The nanobody covers a helical surface of a NIPSNAP domain-containing protein from Chloroflexota. Two stretches of the target chain form this patch, which mixes charged and polar side chains with small and hydrophobic ones. All structures and effects on binding are computed, not measured, and reflect how a structure prediction model rates the interface.

Target sequence: MIYELRTYWAHPGKIEALHHRFRSLTLDIFARRGMQVVGFWTPQPATPETGDLVYLMAFSDAAAKEIAWEGFRADPEWQAGKAASEVDGPLVAQIVSTLLEPTDYSPLR

Starting nanobody: QLQLVESGGGLVQAGGSMRLSCAASRNIEDLSVGWHRQAPGKQRELVAKIAGDFILYADSVKGRFTISRDNTKNTVYLQMNSLKVEDTAVYYCAARDIIGIPYYWGQGTQVTVSS

Residues are numbered sequentially along each chain, not by an antibody scheme. All mutations are in the nanobody, and each mutant is compared with its parent, the best design up to that point.

## Mutant 1: S32H+R96Y

S32 in CDR1 hydrogen-bonds to target D28. R96 in CDR3 forms a salt bridge with the same aspartate, packs against target L27 and D28, and hydrogen-bonds to the backbone of target R23. Replacing them with histidine and tyrosine gives a large predicted loss, and the nanobody can no longer be placed with confidence. Disruption of the polar network around D28 is a likely cause, though the two effects cannot be separated here.

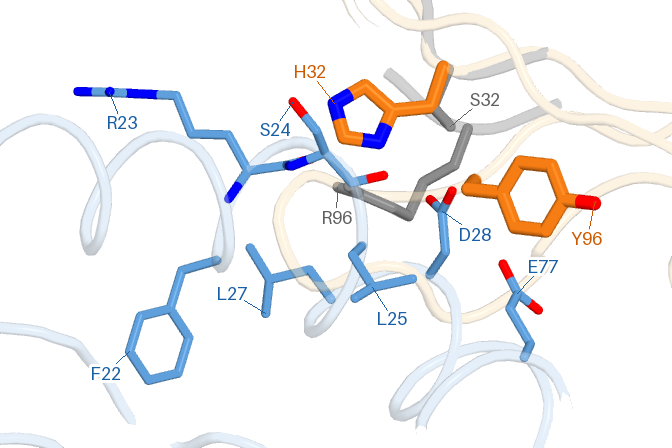
S32H+R96Y laid onto the parent's pose near target R23, L27 and D28, with old side chains in gray, new ones in orange and target residues in blue. Here and below, any dashes link polar atoms that lie close in one sampled model; the discussion ignores those that don't recur across predictions.

## Mutant 2: G52D

Aspartate replaces G52, a CDR2 residue with no stable target contact. This mutant comes out far behind in the prediction, so the starting design remains the parent. No reliable binding mode emerges, and the contacts do not explain why.

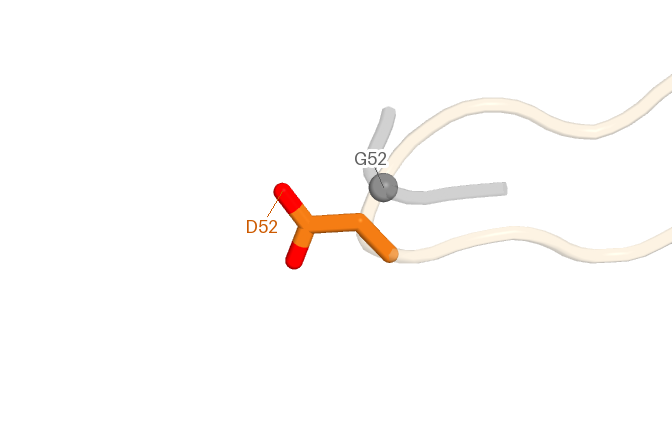
G52D, with no target residue close enough to be drawn.

## Mutant 3: I98L

I98 in CDR3, which rests against target R23, becomes leucine. Predicted binding is greatly improved, and I98L is carried forward. The leucine only grazes target R23 and S24, so added contact does not account for the gain. Moving the side-chain branch away from the backbone may suit the loop's conformation.

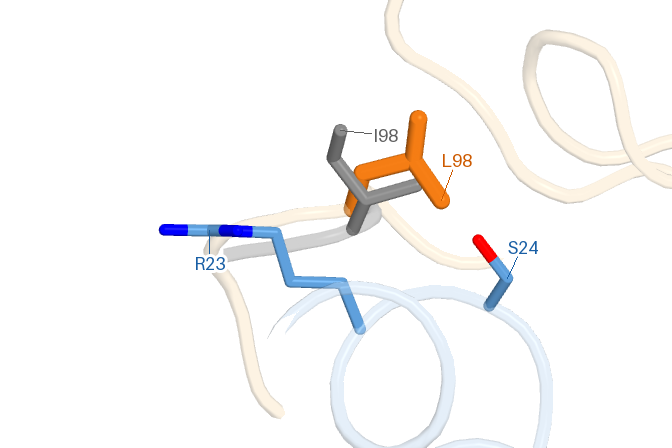
I98L beside target R23 and S24.

## Mutant 4: G52D+Y103L

G52, still without a stable contact, again becomes aspartate, while leucine replaces Y103, a CDR3 residue lying against target D28, A31 and R32. The pair is predicted to bind much more tightly, and this mutant becomes the parent.

D52 hydrogen-bonds to target H20, L103 keeps the contacts with A31 and R32 but not D28, and nanobody F54 gains packing against target A84. The carboxylate plausibly offers the histidine a good acceptor, while leucine may fit the helix without crowding D28. Neither mutation can take sole credit, and the contrast with mutant 2 suggests that the effect of D52 depends on leucine at 98, 103 or both.

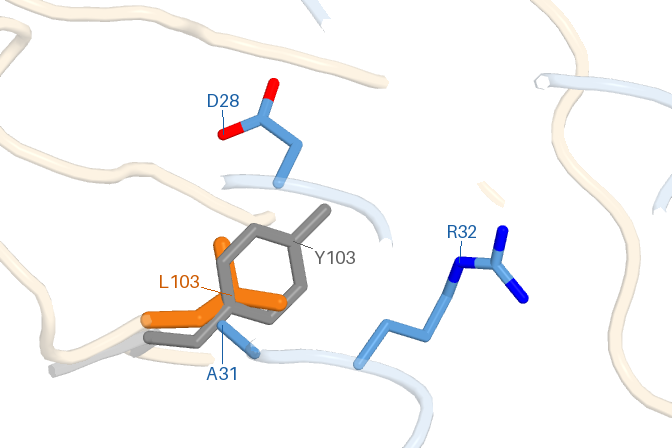
Y103L with target D28, A31 and R32.

## Mutant 5: L98I+G100K

In CDR3, L98, which brushes target R23 and S24, reverts to isoleucine, and G100, in faint contact with target L27, becomes lysine. The combination is expected to hurt substantially. I98 packs against R23 again, while K100 finds no lasting partner. Given mutant 3, the reversion could be enough to explain the loss, leaving the lysine's effect unresolved.

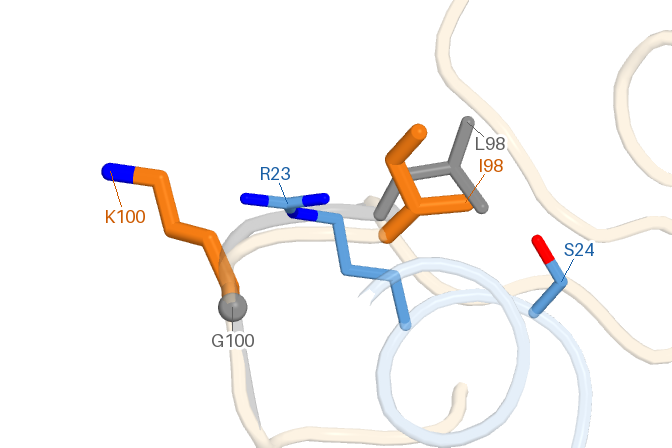
L98I+G100K near target R23 and S24.

## Mutant 6: S32F

Phenylalanine replaces S32, the CDR1 hydrogen-bond partner of target D28. Predicted binding is sharply reduced, and the nanobody's position becomes uncertain. The ring cannot supply the hydroxyl's hydrogen bond and is probably too bulky for this polar site.

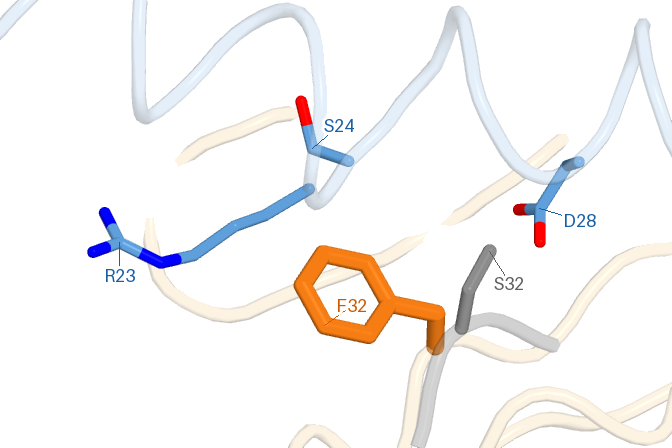
S32F with target R23, S24 and D28.

## Mutant 7: S32N+L103F

S32, bonded to target D28, becomes asparagine, and L103, packed against target A31 and R32, becomes phenylalanine. The mutant comes out behind in the prediction.

N32 keeps the hydrogen bond to D28, packs against it and adds a bond to the backbone of target R23. F103 touches D28 as well as A31 and R32, as tyrosine does in the starting design, while nanobody F54 loses its contact with target A84. Extra bulk around D28 may shift the nanobody enough to outweigh the added contacts, but either mutation could be responsible.

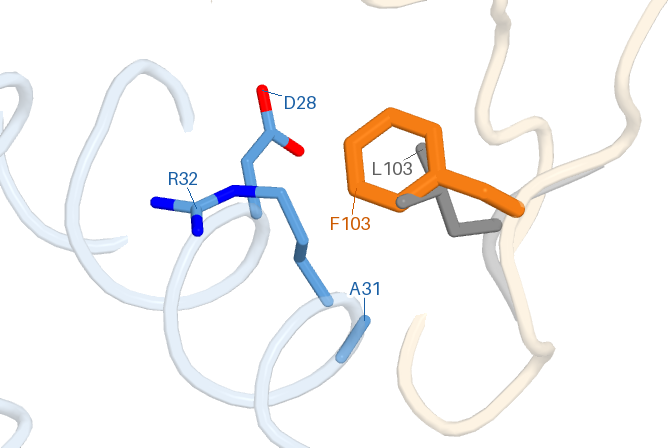
L103F beside target D28, A31 and R32.

## Mutant 8: R96Y

R96, which engages target L27, D28 and the R23 backbone, is now changed to tyrosine alone. The result is a large predicted loss, with no well-defined complex. R96Y is therefore unfavorable even without S32H, probably because a neutral ring cannot replace arginine's salt bridge to D28.

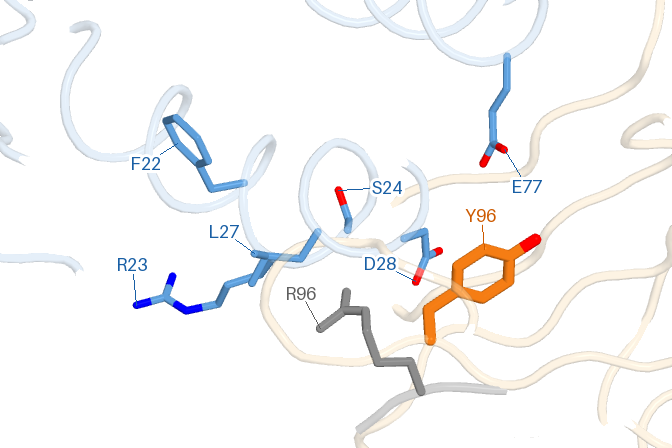
R96Y laid onto the parent's pose near target R23, L27 and D28.

## Mutant 9: L98F

L98, in light contact with target R23 and S24, is enlarged to phenylalanine. This mutant is predicted to bind far more weakly, and its placement is unreliable. Both residues are hydrophobic, which points to the ring's size or shape as the likely problem.

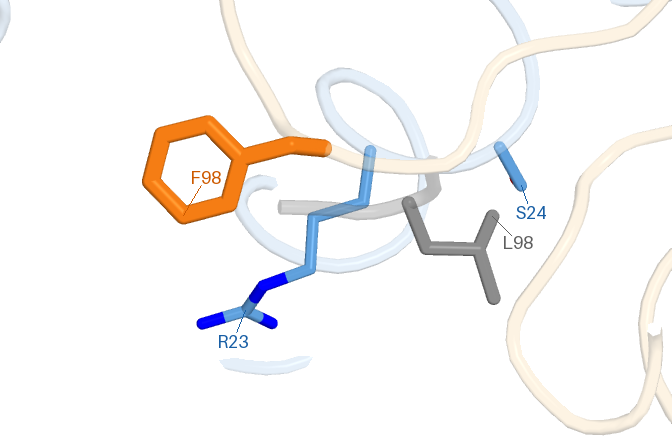
L98F superimposed on the parent's pose beside target R23 and S24.

## Mutant 10: F54L

Leucine replaces F54 in CDR2, which in the parent lies against target H20, S24, L25 and A84. The mutation is expected to help and is carried forward.

L54 retains only the S24 and L25 contacts. Elsewhere, nanobody K49 gains packing against target E77, and framework residue W105 loses its contact with target R32. The smaller aliphatic side chain may let CDR2 settle more comfortably against the helices, even though it touches less of them.

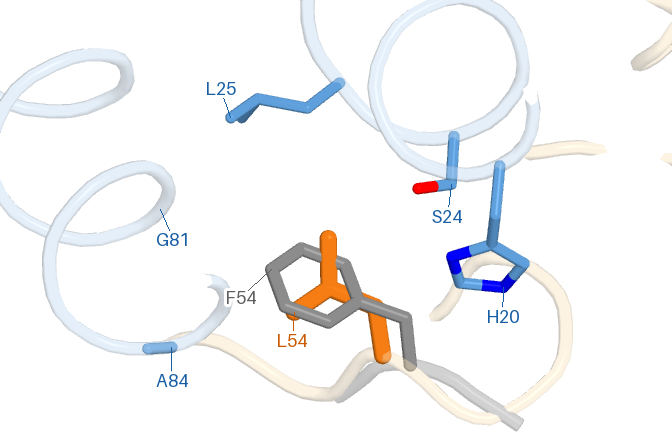
F54L among target H20, S24, L25, G81 and A84.

## Mutant 11: L98D

L98, which packs against target S24 in the new parent, becomes aspartate. Predicted binding falls steeply, and no dependable binding mode remains. Aspartate branches much as leucine does but is shorter and charged, so the position appears to need nonpolar character as well as shape.

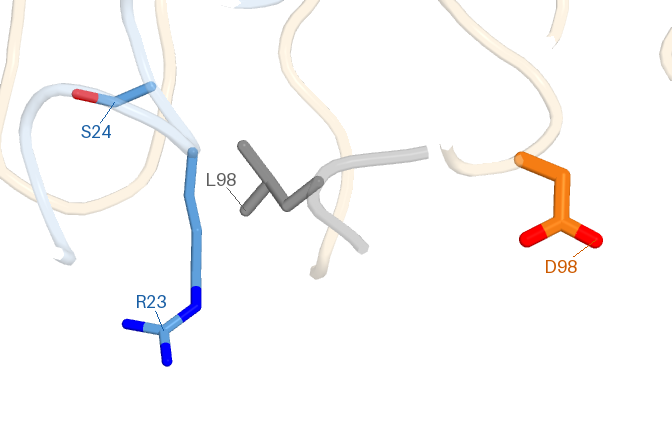
L98D laid onto the parent's pose near target R23 and S24.

## Mutant 12: A51V

A51 in CDR2, which also sits against target S24, is enlarged to valine. The prediction puts this mutant far behind the parent. V51 still touches S24, but nearby nanobody residues lose contacts: K49 its packing against target E77, D52 its hydrogen bond to target H20, and L54 its packing against S24. The added methyl groups probably wedge CDR2 away from the surface.

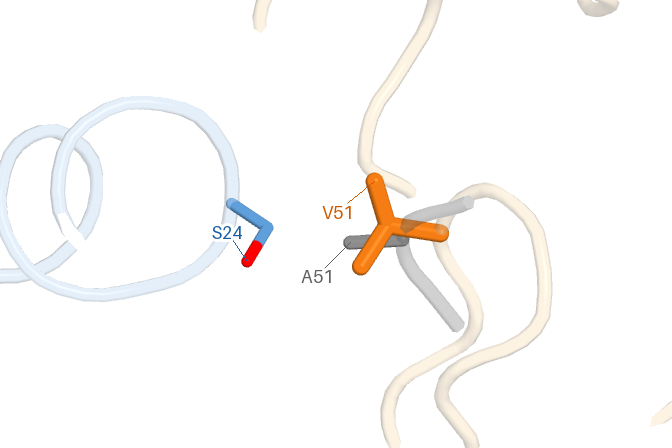
A51V beside target S24.

## Mutant 13: A51T

Threonine replaces the same alanine facing target S24. A large predicted loss follows, this time without a confidently placed complex. Threonine's hydroxyl could in principle bond to the serine, but its branched shape resembles valine's, and both results suggest too little room.

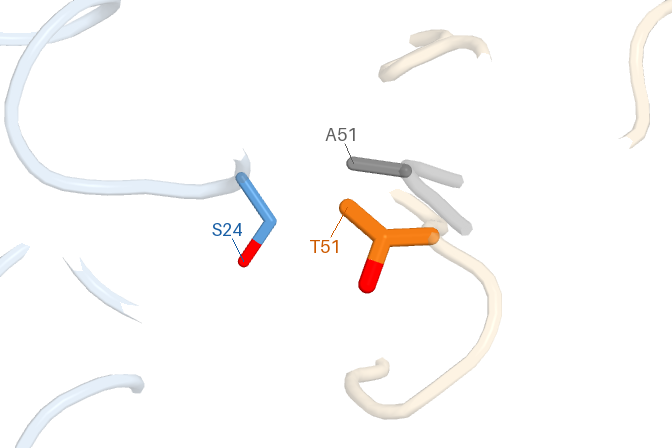
A51T beside target S24.

## Mutant 14: R96S+I101V

Two CDR3 side chains are shortened: R96, which contacts target R23, L27 and D28, becomes serine, and I101, which rests on target L27, becomes valine. Together they are expected to hurt greatly, and the nanobody's orientation is unresolved. Serine has neither arginine's reach nor its charge, making R96S a plausible cause, although I101V may contribute.

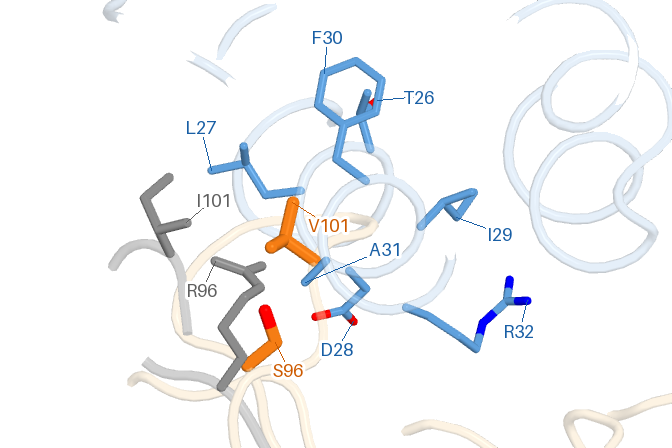
R96S+I101V laid onto the parent's pose near target L27, D28, A31 and R32.

## Mutant 15: R96F

Phenylalanine takes the place of R96, the partner of target L27, D28 and the R23 backbone. Predicted binding is much reduced, with no trustworthy arrangement of the two chains. The ring offers packing surface but neither the salt bridge nor the hydrogen bond. Taken with tyrosine and serine, it suggests that arginine's charged, hydrogen-donating tip is what matters.

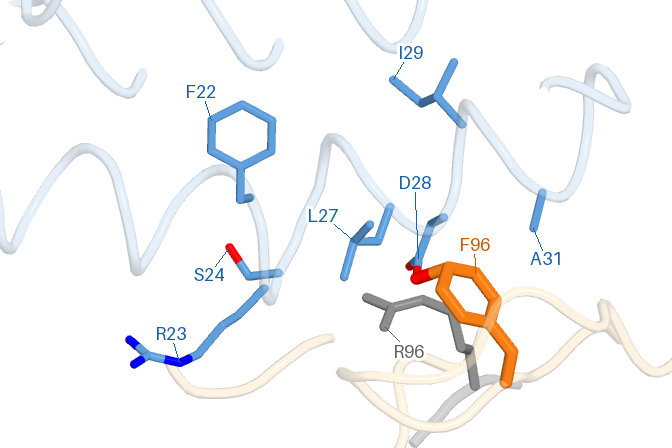
R96F with target R23, L27 and D28.

## Mutant 16: L98F

L98, now packed against target S24, is changed to phenylalanine in the parent that carries F54L. As in mutant 9, the predicted loss is large and the complex is poorly defined. The smaller residue in CDR2 apparently does not make a ring at 98 easier to accommodate.

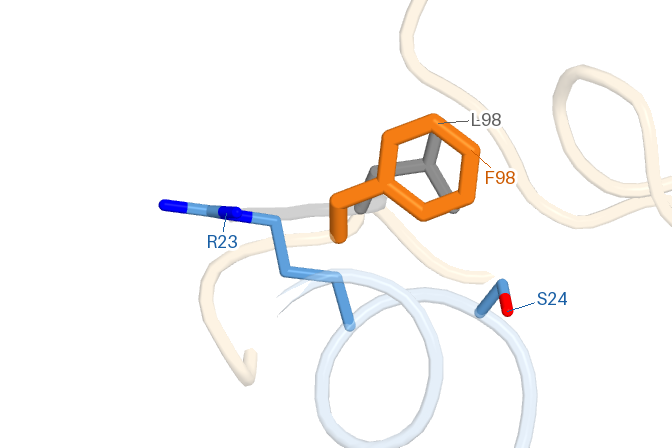
L98F beside target R23 and S24.

## Mutant 17: L98G

Glycine removes the L98 side chain that meets target S24. The mutant is predicted to bind much more weakly and cannot be positioned reliably. Lost nonpolar packing and a more flexible CDR3 are both plausible reasons.

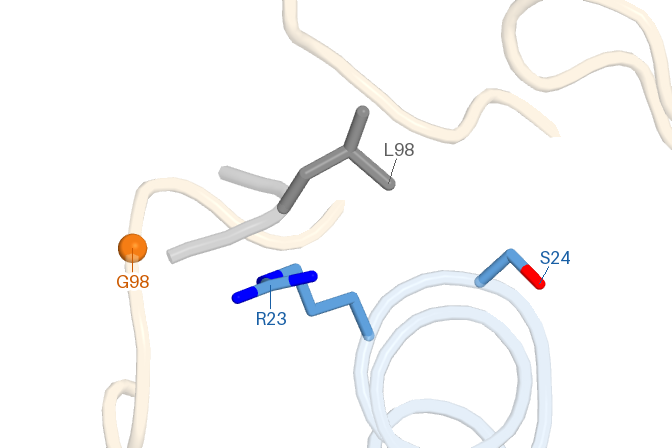
L98G superimposed on the parent's pose near target R23 and S24.

## Mutant 18: D53Y

D53 in CDR2, which like its neighbor D52 hydrogen-bonds to target H20, becomes tyrosine. This mutant comes out far behind in the prediction, with an uncertain binding geometry. A compact carboxylate probably suits the histidine better than a long, neutral aromatic side chain.

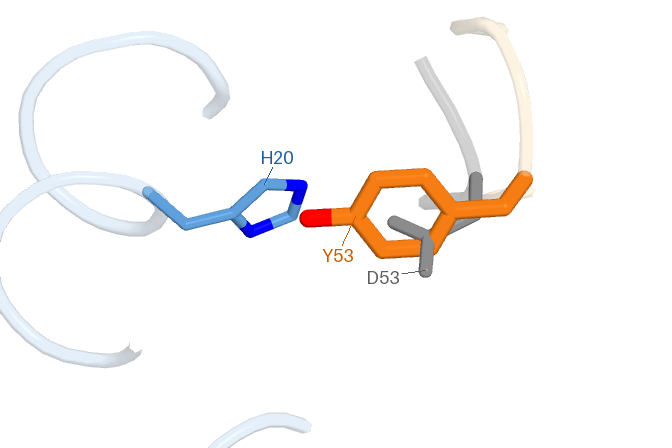
D53Y laid onto the parent's pose beside target H20.

## The best design

Mutant 10, which carries G52D+F54L+I98L+Y103L, ranks highest. Its interface is modelled with confidence, and it is predicted to bind much more tightly than the starting nanobody.

Final sequence: QLQLVESGGGLVQAGGSMRLSCAASRNIEDLSVGWHRQAPGKQRELVAKIADDLILYADSVKGRFTISRDNTKNTVYLQMNSLKVEDTAVYYCAARDLIGIPLYWGQGTQVTVSS

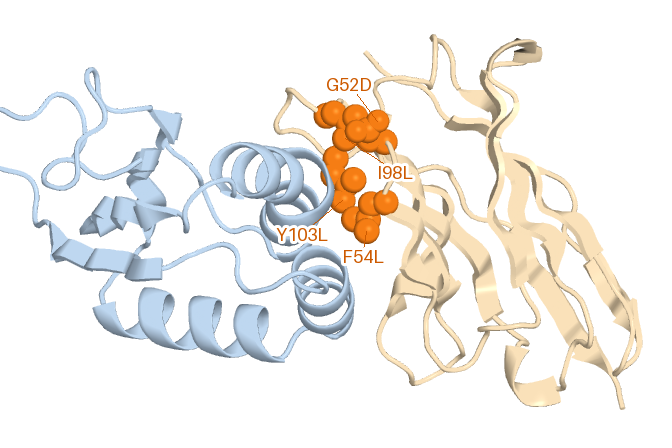
The final complex, with the target in pale blue, the nanobody in pale orange and the side chains that differ from the start as orange spheres.

## What the target favors in a binder

The predictions favor a polar center built around target D28. Nanobody S32 hydrogen-bonds to it, while R96 and K49 form salt bridges with it and bond to the target backbone at R23 and S24, respectively. K49 also pairs with target E77. Aspartates at nanobody positions 52 and 53 engage target H20, although D52 is favored only in designs that also carry L98 and L103.

Around these polar contacts, the preferred side chains are aliphatic and closely sized: alanine at 51 and leucine at 98 against target S24, leucine at 54 against target S24 and L25, and leucine at 103 against target A31 and R32. Nanobody I101 covers target L27, L46 meets target E77, and L56 lies on target A80 and G81. These three, like K49, are never varied alone, so their roles rest on modelled contacts.

The predictions argue against replacing R96, putting an aromatic ring at 32 or 53, or introducing a branched side chain at 51. Leucine is preferred over phenylalanine at 54, and over every alternative tried at 98, including its isomer isoleucine.